User: The target is a regulatory protein from Clostridioides.

Target sequence: MEFLGTRIRERRKELGLTIEQLSEKIDIGYNHLSNIERGRKIPSLSTFLELINALDISADIILKDSVEHVKPNVLNEITNKLEDLNPDQLRTVEEVLTVLIKNLKYLENKD

Starting antibody Fv, with heavy (HC) and light (LC) chains each numbered sequentially: VH: QVQLVQSGAEVKKPGASVKVSCKAFGYTSTSAQSHWVRQAPGQGLEWVGWISIRDGKTNYAQKFQGRVTMTRDTSISTAYMELSRLRSDDTAVYYCARFDEDEPDFFIWGQGTMVTVSS VL: DIQMTQSPSSVSASVGDRVTIACRASESVEGAVNWYQQRPGKAPQLLIYAADYLQSGVPSRFSGSGSGTDFTLTINSLQPEDFATYYCQQGFGRPLTFGGGTKLEIK

Modelled complex:
Amino acid sequence: MEFLGTRIRERRKELGLTIEQLSEKIDIGYNHLSNIERGRKIPSLSTFLELINALDISADIILKDSVEHVKPNVLNEITNKLEDLNPDQLRTVEEVLTVLIKNLKYLENKD
Amino acid sequence: QVQLVQSGAEVKKPGASVKVSCKAFGYTSTSAQSHWVRQAPGQGLEWVGWISIRDGKTNYAQKFQGRVTMTRDTSISTAYMELSRLRSDDTAVYYCARFDEDEPDFFIWGQGTMVTVSS
Amino acid sequence: DIQMTQSPSSVSASVGDRVTIACRASESVEGAVNWYQQRPGKAPQLLIYAADYLQSGVPSRFSGSGSGTDFTLTINSLQPEDFATYYCQQGFGRPLTFGGGTKLEIK
């Protein structure tokens, strides 16, 4: 999970935010955010969501090298595959994705 | 080596104010926060607030809101805590402590400043 | 504010004993817990940060554990210099808050 912290720090610096400013923005302790960026702690899901919203960045970019069985840009790869589909094919994908996303949100909320 | 040195002990009457200084020596990032923590005799630790060394922003514990003011002077690497309208229950040792973005393992404490409030 | 409830408030132990001190947060603090040792007349000193990371120079007989709301400090094979007061502190929520302390006394 060192890559997750590094991605967060890189994006924070891109936005010109200090660690103090980001910690204030998401209302967590300065030291805790520092330990997240250094890979000493893994944020909770709720803290992670606050971070990516405050940093205005997609989850797949932040998680790129931290998910071993899911390669970087999985969401982008899915998007790219959808670009080649006709409208009828997209409708079928949407129907399947609706069921899949419902299942994934159920599992996520059990945290 | 980073070290925090605080001003000397103070004896004050109720209603007065006290200003405690905390000077940093050694390597110090501008991204540091200076925290203030007090300890009444025989009691535990109580957080008072923090000040950003870089931009001077403050955050105070609600118990002290309206009575505490924290400032810093970056030219002499010094943070200050001023507590007004002192009461006898403000008698405590006041510590400054510093956490640094670049050195988060170095949570360094000053030696403490005894503030005694008595009539 | 996030309250930190520390227990026991005091413990008597002998050199060589194992001592465990507990700290419970009123809500999840994501492992943002520090442990401090304070000897009489001295400032507190950091022992453990981020729940289970040992500060540089701290003997390996000290260890921390826990997540969410429940945290412990363990001292294996107590030494004479370990008789002090120990505090936990959460750094997830603002303001920072401390436990009430555990005084470790020689038996």
């Amino acid at each position: 999970m060192e890559f997750l912290g590094t991605r967060i720090r890189e994006r924070r610096k891109e936005l010109g935010l200090t660690i103090e400013q980001l910690s204030e923005k998401i209302d967590i302790g300065y030291n805790h955010l520092s330990n997240i960026e250094r890979g000493r702690k893994i944020p909770s899901l709720s803290t992670f969501l606050e971070l990516i919203n405050a940093l205005d960045i997609s989850a797949d970019i932040i998680l790129k090298d931290s998910v071993e069985h899911v390669k970087p840009n999985v969401l982008n790869e899915i998007t790219n595959k959808l670009e080649d589909l006709n409208p009828d094919q997209l409708r079928t994908v949407e129907e399947v994705l609706t069921v899949l996303i419902k299942n994934l949100k159920y599992l996520e909320n059990k945290d | 080596q980073v070290q925090l040195v605080q001003s000397g002990a103070e004896v004050k009457k109720p209603g007065a104010s006290v200003k405690v200084s905390c000077k940093a020596f050694g390597y110090t990032s501008t991204s540091a926060q200076s925290h203030w923590v007090r300890q009444a005799p025989g009691q535990g630790l109580e957080w008072v607030g923090w000040i950003s060394i870089r931009d001077g922003k403050t955050n105070y514990a609600q118990k002290f809101q309206g009575r505490v003011t924290m400032t810093r002077d970056t030219s002499i690497s010094t943070a200050y805590m001023e507590l007004s309208r002192l009461r006898s229950d403000d008698t405590a040792v006041y510590y400054c402590a510093r956490f640094d973005e670049d050195e988060p393992d170095f949570f360094i404490w000053g030696q403490g400043t005894m503030v005694t409030v008595s009539s | 504010d996030i309250q930190m409830t520390q227990s026991p408030s005091s413990v008597s132990a002998s050199v060589g004993d194992r001592v465990t001190i507990a700290c419970r947060a009123s809500e999840s603090v994501e492992g943002a817990v520090n442990w401090y040792q304070q000897r009489p007349g001295k400032a507190p000193q950091l022992l453990i940060y981020a729940a289970d990371y040992l500060q540089s120079g701290v003997p390996s007989r000290f260890s921390g554990s826990g997540s969410g709301t429940d945290f412990t400090l363990t001292i294996n094979s107590l030494q004479p210099e370990d008789f002090a007061t120990y505090y936990c502190q959460q750094g997830f929520g603002r303001p920072l808050t401390f436990g009430g302390g555990t005084k470790l006394e020689i038996k």

Advisor: Every structure and outcome here reflects a computed view of the interface, not a laboratory measurement.

User: Does HC E101Q/LC A32L improve recognition of the target?

Advisor: No, predicted recognition worsens. In the parent, the best design so far, HC E101 rests against target I19 and Y30, with a backbone hydrogen bond to Y30, while LC A32 touches target H32. The variant has no reliable pose, so the effects of lost charge and added bulk cannot be separated.

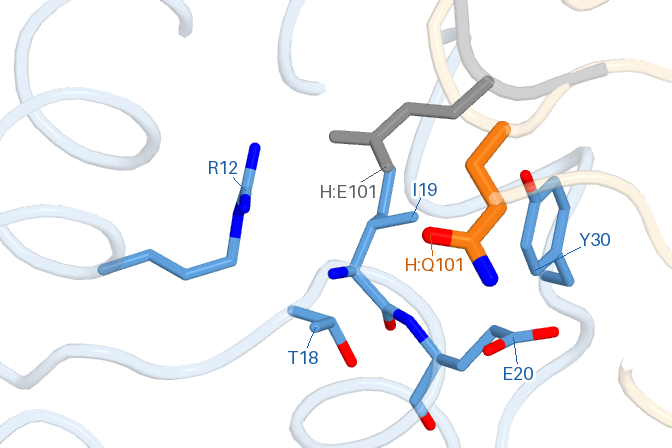
HC E101Q overlaid on the parent's pose near target I19 and Y30, with the old side chain gray, the new one orange and target residues blue. The close-ups each come from a single predicted structure, whose polar contacts are dashed; the text counts only contacts that most of the models share.

User: Does HC E101V/LC E30S lose or gain affinity relative to the parent?

Advisor: It loses predicted affinity. LC E30 hydrogen-bonds to target H32, S44 and T47. Serine may be too short to span that network, but the new pose is uncertain and HC E101 also loses its charge.

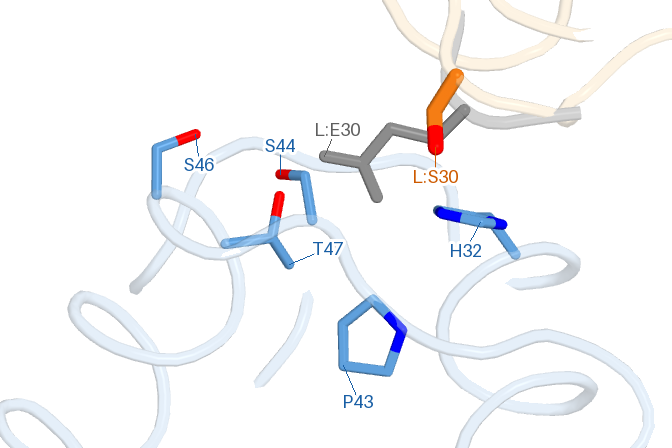
LC E30S overlaid on the parent's pose beside target H32, S44 and T47.

User: Tell me plainly whether HC Q33M/F99T helps or harms binding.

Advisor: It harms predicted binding. Both original residues lean on target Y30, with HC Q33 also meeting target E20 and HC F99 meeting target N31. Losing the amide and ring may loosen this patch, though no dependable pose confirms it.

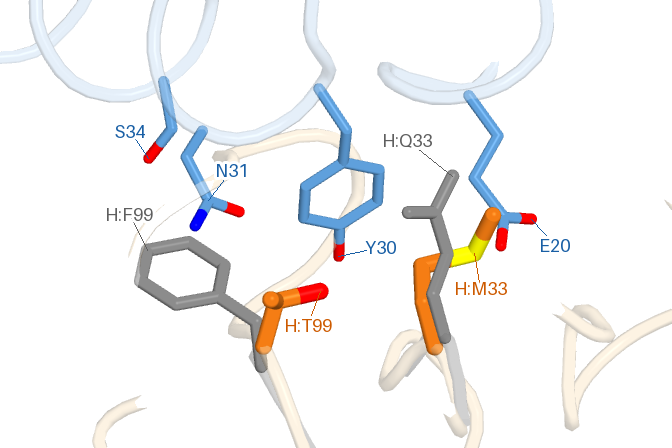
HC Q33M/F99T overlaid on the parent's pose near target E20, Y30 and N31.

User: If HC Q33R/LC Y53R were made, would binding suffer?

Advisor: Yes, binding is expected to suffer. LC Y53 lies along target R40 and hydrogen-bonds to its backbone, so arginine could bring like charges together. At HC 33 it might crowd target E20 and Y30. Neither new side chain can be placed reliably.

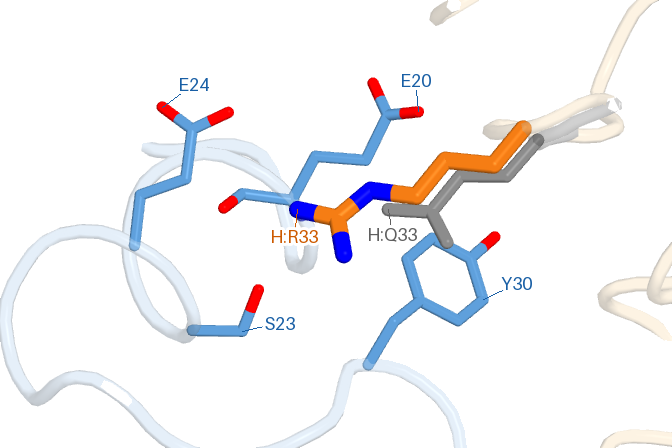
HC Q33R overlaid on the parent's pose near target E20 and Y30.

User: Is HC S52G/LC F92L a downgrade from the parent?

Advisor: Yes, a predicted downgrade. Glycine removes the HC S52 hydroxyl that bonds to target E20. Leucine replaces the LC F92 ring that sits against target I28 and H32. Either loss could matter, and the resulting pose is unresolved.

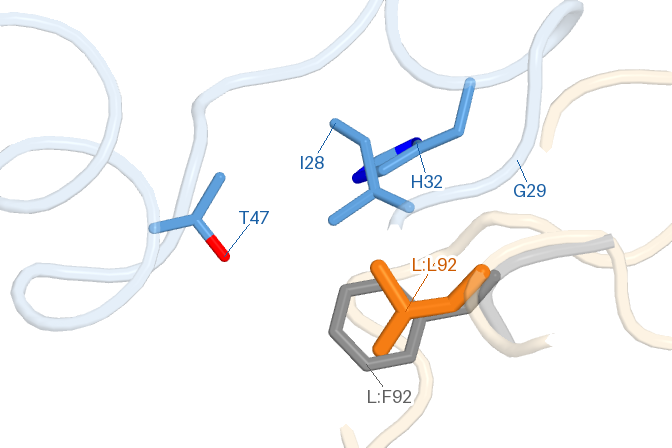
LC F92L beside target I28, G29 and H32.

User: Does HC S31D/LC A32S compromise recognition?

Advisor: No, predicted recognition improves greatly, and this design becomes the parent. In CDR-L1, LC S32 keeps alanine's packing against target H32 and adds hydrogen bonds to target H32 and N35. HC 31 only grazes target Y30 before and after. Elsewhere, HC E101 gains a salt bridge to target K13, while some contacts with target R38, R40 and K41 disappear. The new hydroxyl plausibly suits its polar neighbors, but neither edit is tested alone.

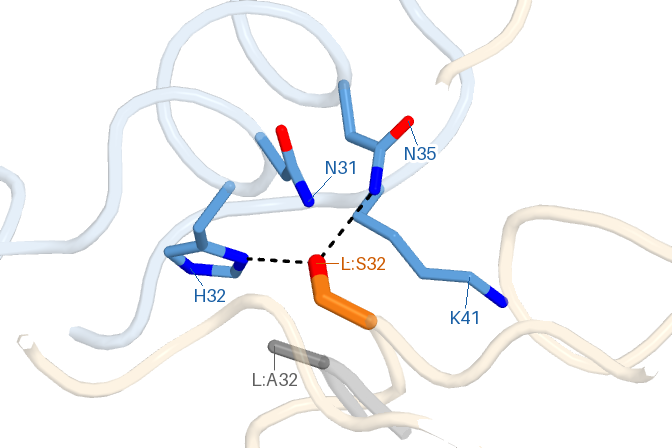
LC A32S beside target H32 and N35.

User: Does HC E101M/LC G93Q improve recognition?

Advisor: No, modelled recognition worsens sharply. In this parent, HC E101 forms salt bridges with target R12 and K13, which methionine cannot make. LC G93 just brushes target G29, where glutamine adds bulk. The variant's contacts are too uncertain to assign blame.

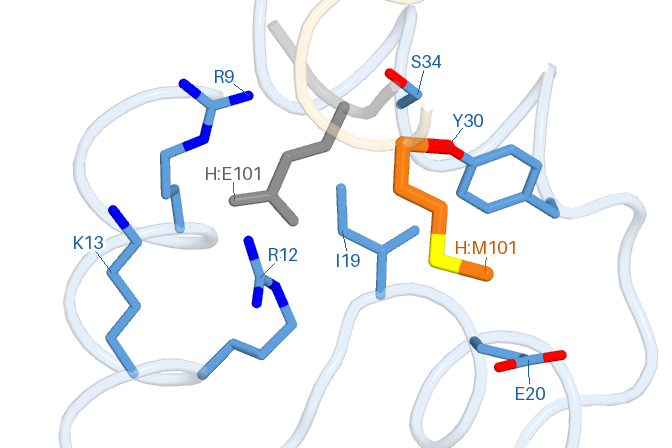
HC E101M near target R9, R12, K13 and I19.

User: Does HC D102S/LC G93S lose or gain affinity?

Advisor: It loses a great deal of predicted affinity. HC D102, in CDR-H3, pairs with target R9 and R38. Serine keeps only a faint touch on R38, and neighboring HC E101 loses its bridge to target K13. LC 93 barely meets target G29 either way, so the lost charge is the likelier cause.

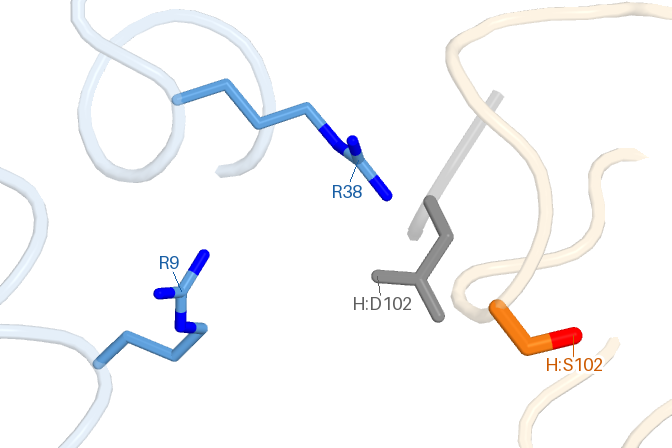
HC D102S beside target R9 and R38.

User: Does HC F99E/LC E30Y help or harm binding?

Advisor: It harms predicted binding severely, leaving no trustworthy pose. A charge replaces the HC F99 ring that contacts target Y30, N31 and S34, while a ring replaces the LC E30 carboxylate that bonds to target H32 and S44. Both swaps may mismatch their surroundings.

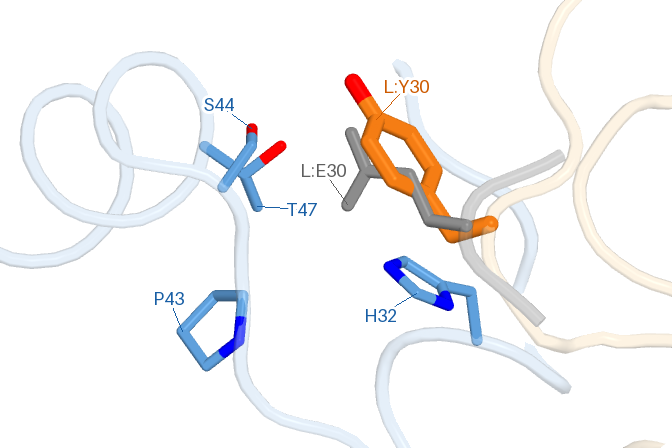
LC E30Y overlaid on the parent's pose near target H32 and S44.

User: Would binding suffer with HC S52Y/LC G91Q?

Advisor: Yes, predicted binding suffers badly. HC S52 hydrogen-bonds to target E20, and LC G91 bonds backbone to backbone with target H32. Larger residues may obstruct such close approaches, although the variant's placement is unclear.

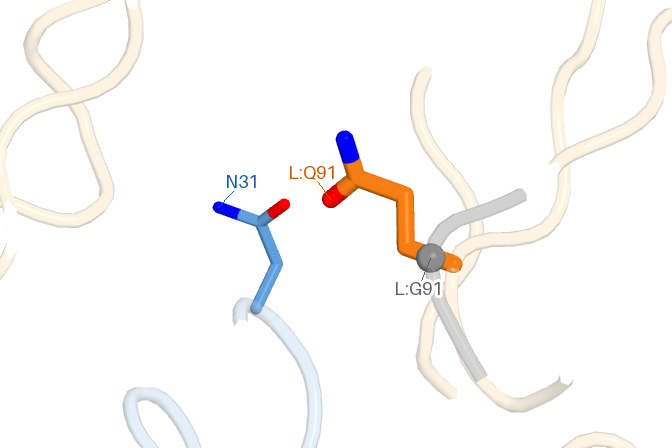
LC G91Q beside target N31.

User: Should HC D31S/Q33E be considered a downgrade?

Advisor: Yes, it is a computed downgrade. HC E33 still contacts target E20 and Y30, but now sets a negative charge beside that glutamate, which probably repels it. Reverting HC 31 removes a faint touch on target Y30, and HC E101 loses packing against target R9 and I19.

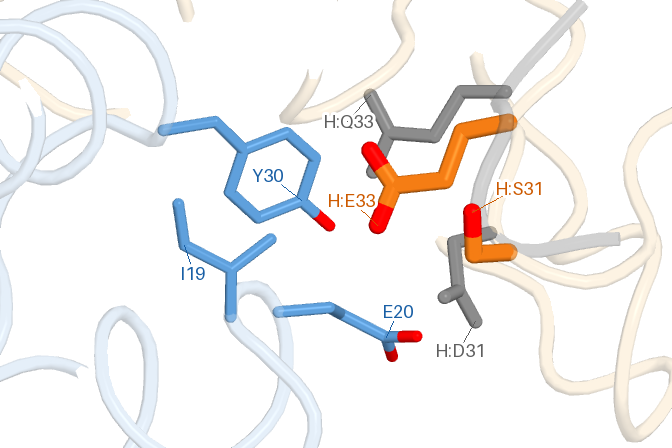
HC D31S/Q33E near target I19, E20 and Y30.

User: Does HC D102P/LC F92H compromise recognition?

Advisor: Yes, predicted recognition is heavily compromised. Proline gives up HC D102's salt bridges to target R9 and R38 and its backbone bond to R38. LC H92 preserves phenylalanine's contacts with target G29 and H32, which points toward the proline as the problem.

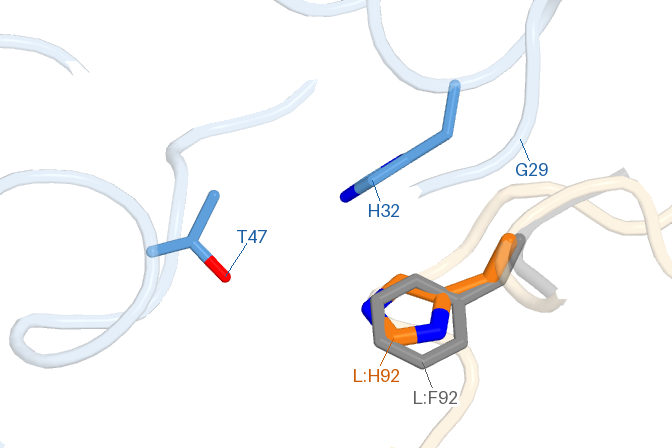
LC F92H beside target G29 and H32.

User: Does HC Q33E/F99Y give better recognition?

Advisor: No, modelled recognition worsens. HC E33 again puts like charge near target E20, and here loses contact with target Y30. HC Y99 still meets target Y30 but no longer N31 or S34. Repulsion and thinner packing may both contribute.

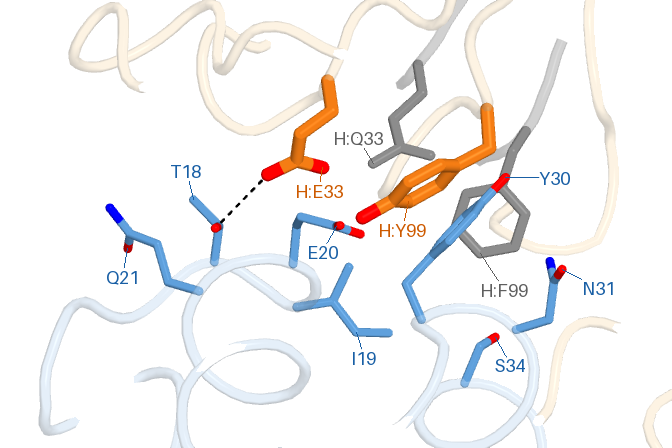
HC Q33E/F99Y near target E20, Y30, N31 and S34.

User: Does affinity rise or fall with HC D102Q/P104W?

Advisor: Predicted affinity falls. Neutral HC Q102 loses the bridges to target R9 and R38, while HC 104 merely trades a glancing contact with target R40 for one with R38. HC D105 gains a bridge to target R40, apparently too little to compensate.

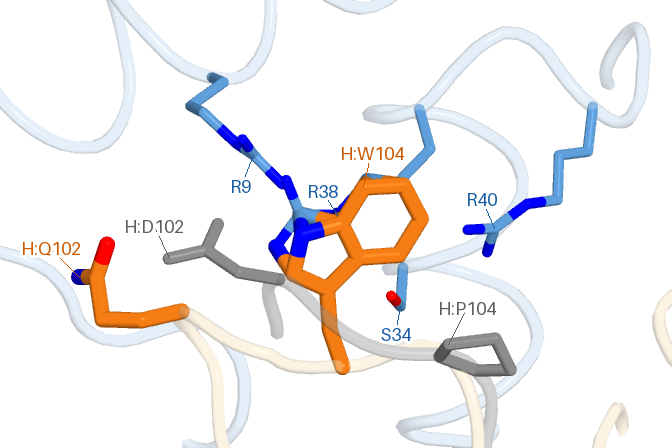
HC D102Q/P104W near target R9, R38 and R40.

User: Plainly, does LC E30F/D52A help or harm?

Advisor: It does major harm to predicted binding. LC E30 hydrogen-bonds to target H32 and S44, and LC D52 pairs with target K41. No reliable pose emerges, but neither nonpolar side chain could reproduce those bonds.

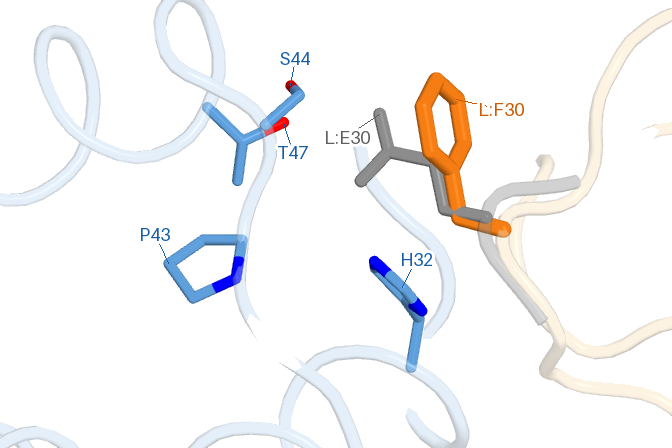
LC E30F overlaid on the parent's pose beside target H32 and S44.

User: If HC R54Y/LC P95R were made, would binding suffer?

Advisor: No, predicted binding improves, and both edits carry forward. In CDR-H2, HC R54 hardly reaches target T18, whereas tyrosine settles against it. HC D31 also gains a salt bridge to target R12, packing against T18 and a bond to the I19 backbone, though HC Q33, F99 and E101 each shed a contact. The ring may seat this edge better. LC 95 makes no stable target contact either way, but could act indirectly.

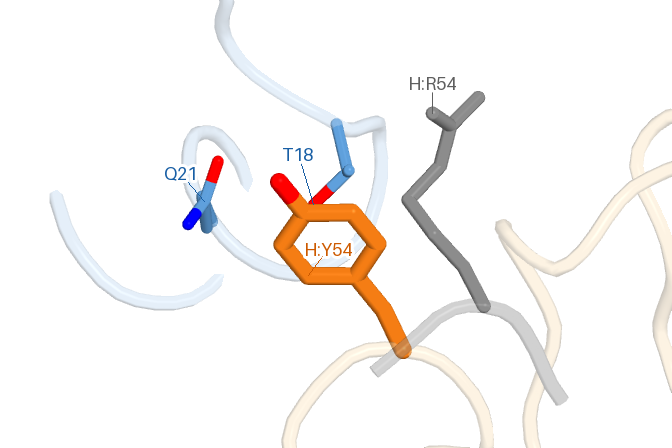
HC R54Y beside target T18 and Q21.

User: Is HC D105G/LC S32L a downgrade?

Advisor: No, it is predicted to be essentially a lateral move, and the parent stays. LC L32 exchanges serine's hydrogen bonds for broader packing against target N31, H32, N35 and K41. HC G105 loses aspartate's bridges to target R38 and R40, and LC D52 loses its bridge to target K41, while HC D102 gains one to target R9. Gains and losses seem to cancel.

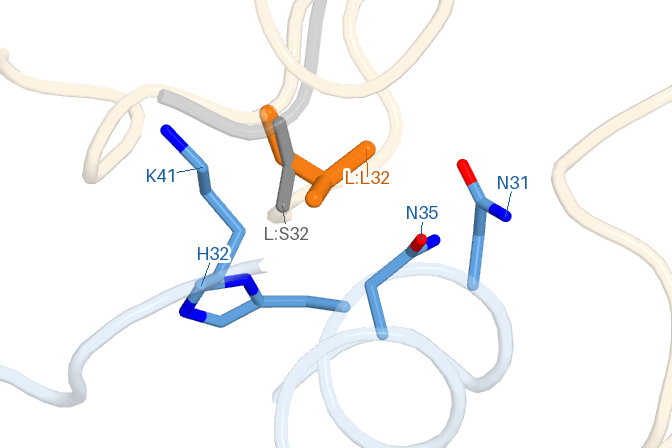
LC S32L near target N31, H32, N35 and K41, with the parent overlaid on the variant's pose.

User: Does HC F106S/LC G93S compromise recognition?

Advisor: No, predicted recognition improves, and both edits are kept. The contacts do not explain why. HC 106 has no lasting target contact before or after, LC 93 still only skims target I28 and G29, and LC F92 and R94 each lose a contact with target I28.

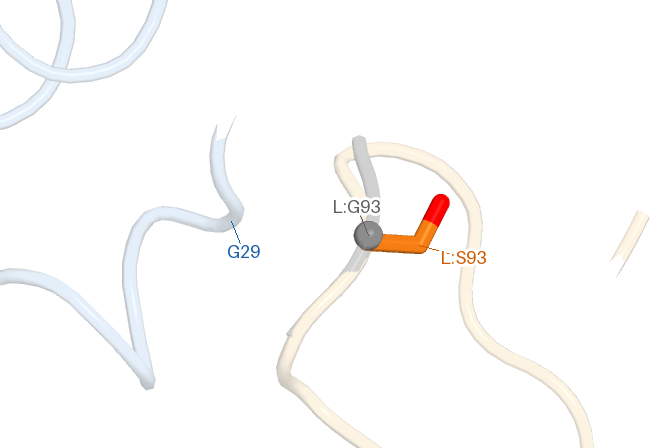
LC G93S beside target G29.

User: Which design is best overall?

Advisor: The one carrying HC S31D/R54Y/F106S and LC A32S/G93S/P95R. It is predicted to bind far better than the start, with a confidently modelled interface.

Its sequence: VH: QVQLVQSGAEVKKPGASVKVSCKAFGYTSTDAQSHWVRQAPGQGLEWVGWISIYDGKTNYAQKFQGRVTMTRDTSISTAYMELSRLRSDDTAVYYCARFDEDEPDSFIWGQGTMVTVSS VL: DIQMTQSPSSVSASVGDRVTIACRASESVEGSVNWYQQRPGKAPQLLIYAADYLQSGVPSRFSGSGSGTDFTLTINSLQPEDFATYYCQQGFSRRLTFGGGTKLEIK

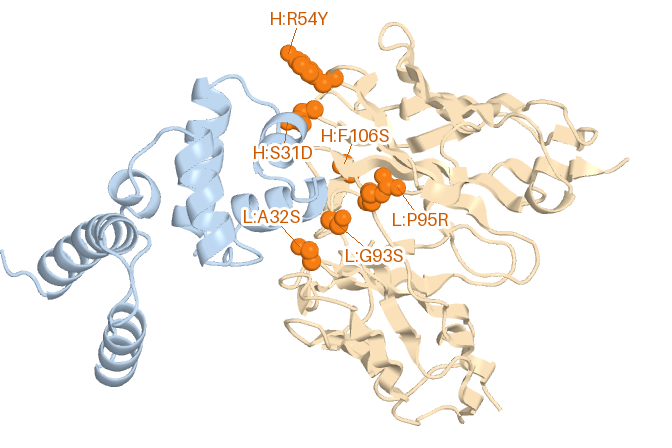
The whole final complex, with the target pale blue, the binder pale orange and side chains that differ from the start as orange spheres.

User: What does this target want from a binder?

Advisor: The predictions favor acidic side chains facing the target's basic residues, and the reverse. HC D31 pairs with target R12, LC D52 with target K41, HC K57 with target E24, and LC R94 with target E20. They also favor keeping HC E101 and D102, since every design replacing either fares worse, although their salt bridges are absent from the final interface.

Around target H32, they favor hydrogen bonds from the LC E30 carboxylate, the LC S32 hydroxyl and the LC G91 backbone, though leucine at LC 32 is tolerated in one combination. Aromatic rings supply much of the packing: HC F99 on target Y30 and N31, HC Y54 on target T18, HC W50 on target E20, LC F92 on target H32, and LC Y49 and Y53 on target R40. At HC 33, neutral glutamine appears to suit target E20 and Y30.

The predictions disfavor a charge at HC 33, a ring at LC 30, bulk at HC 52 or LC 91, and replacing HC F99. Because every design pairs two edits, each preference for a single position remains an inference.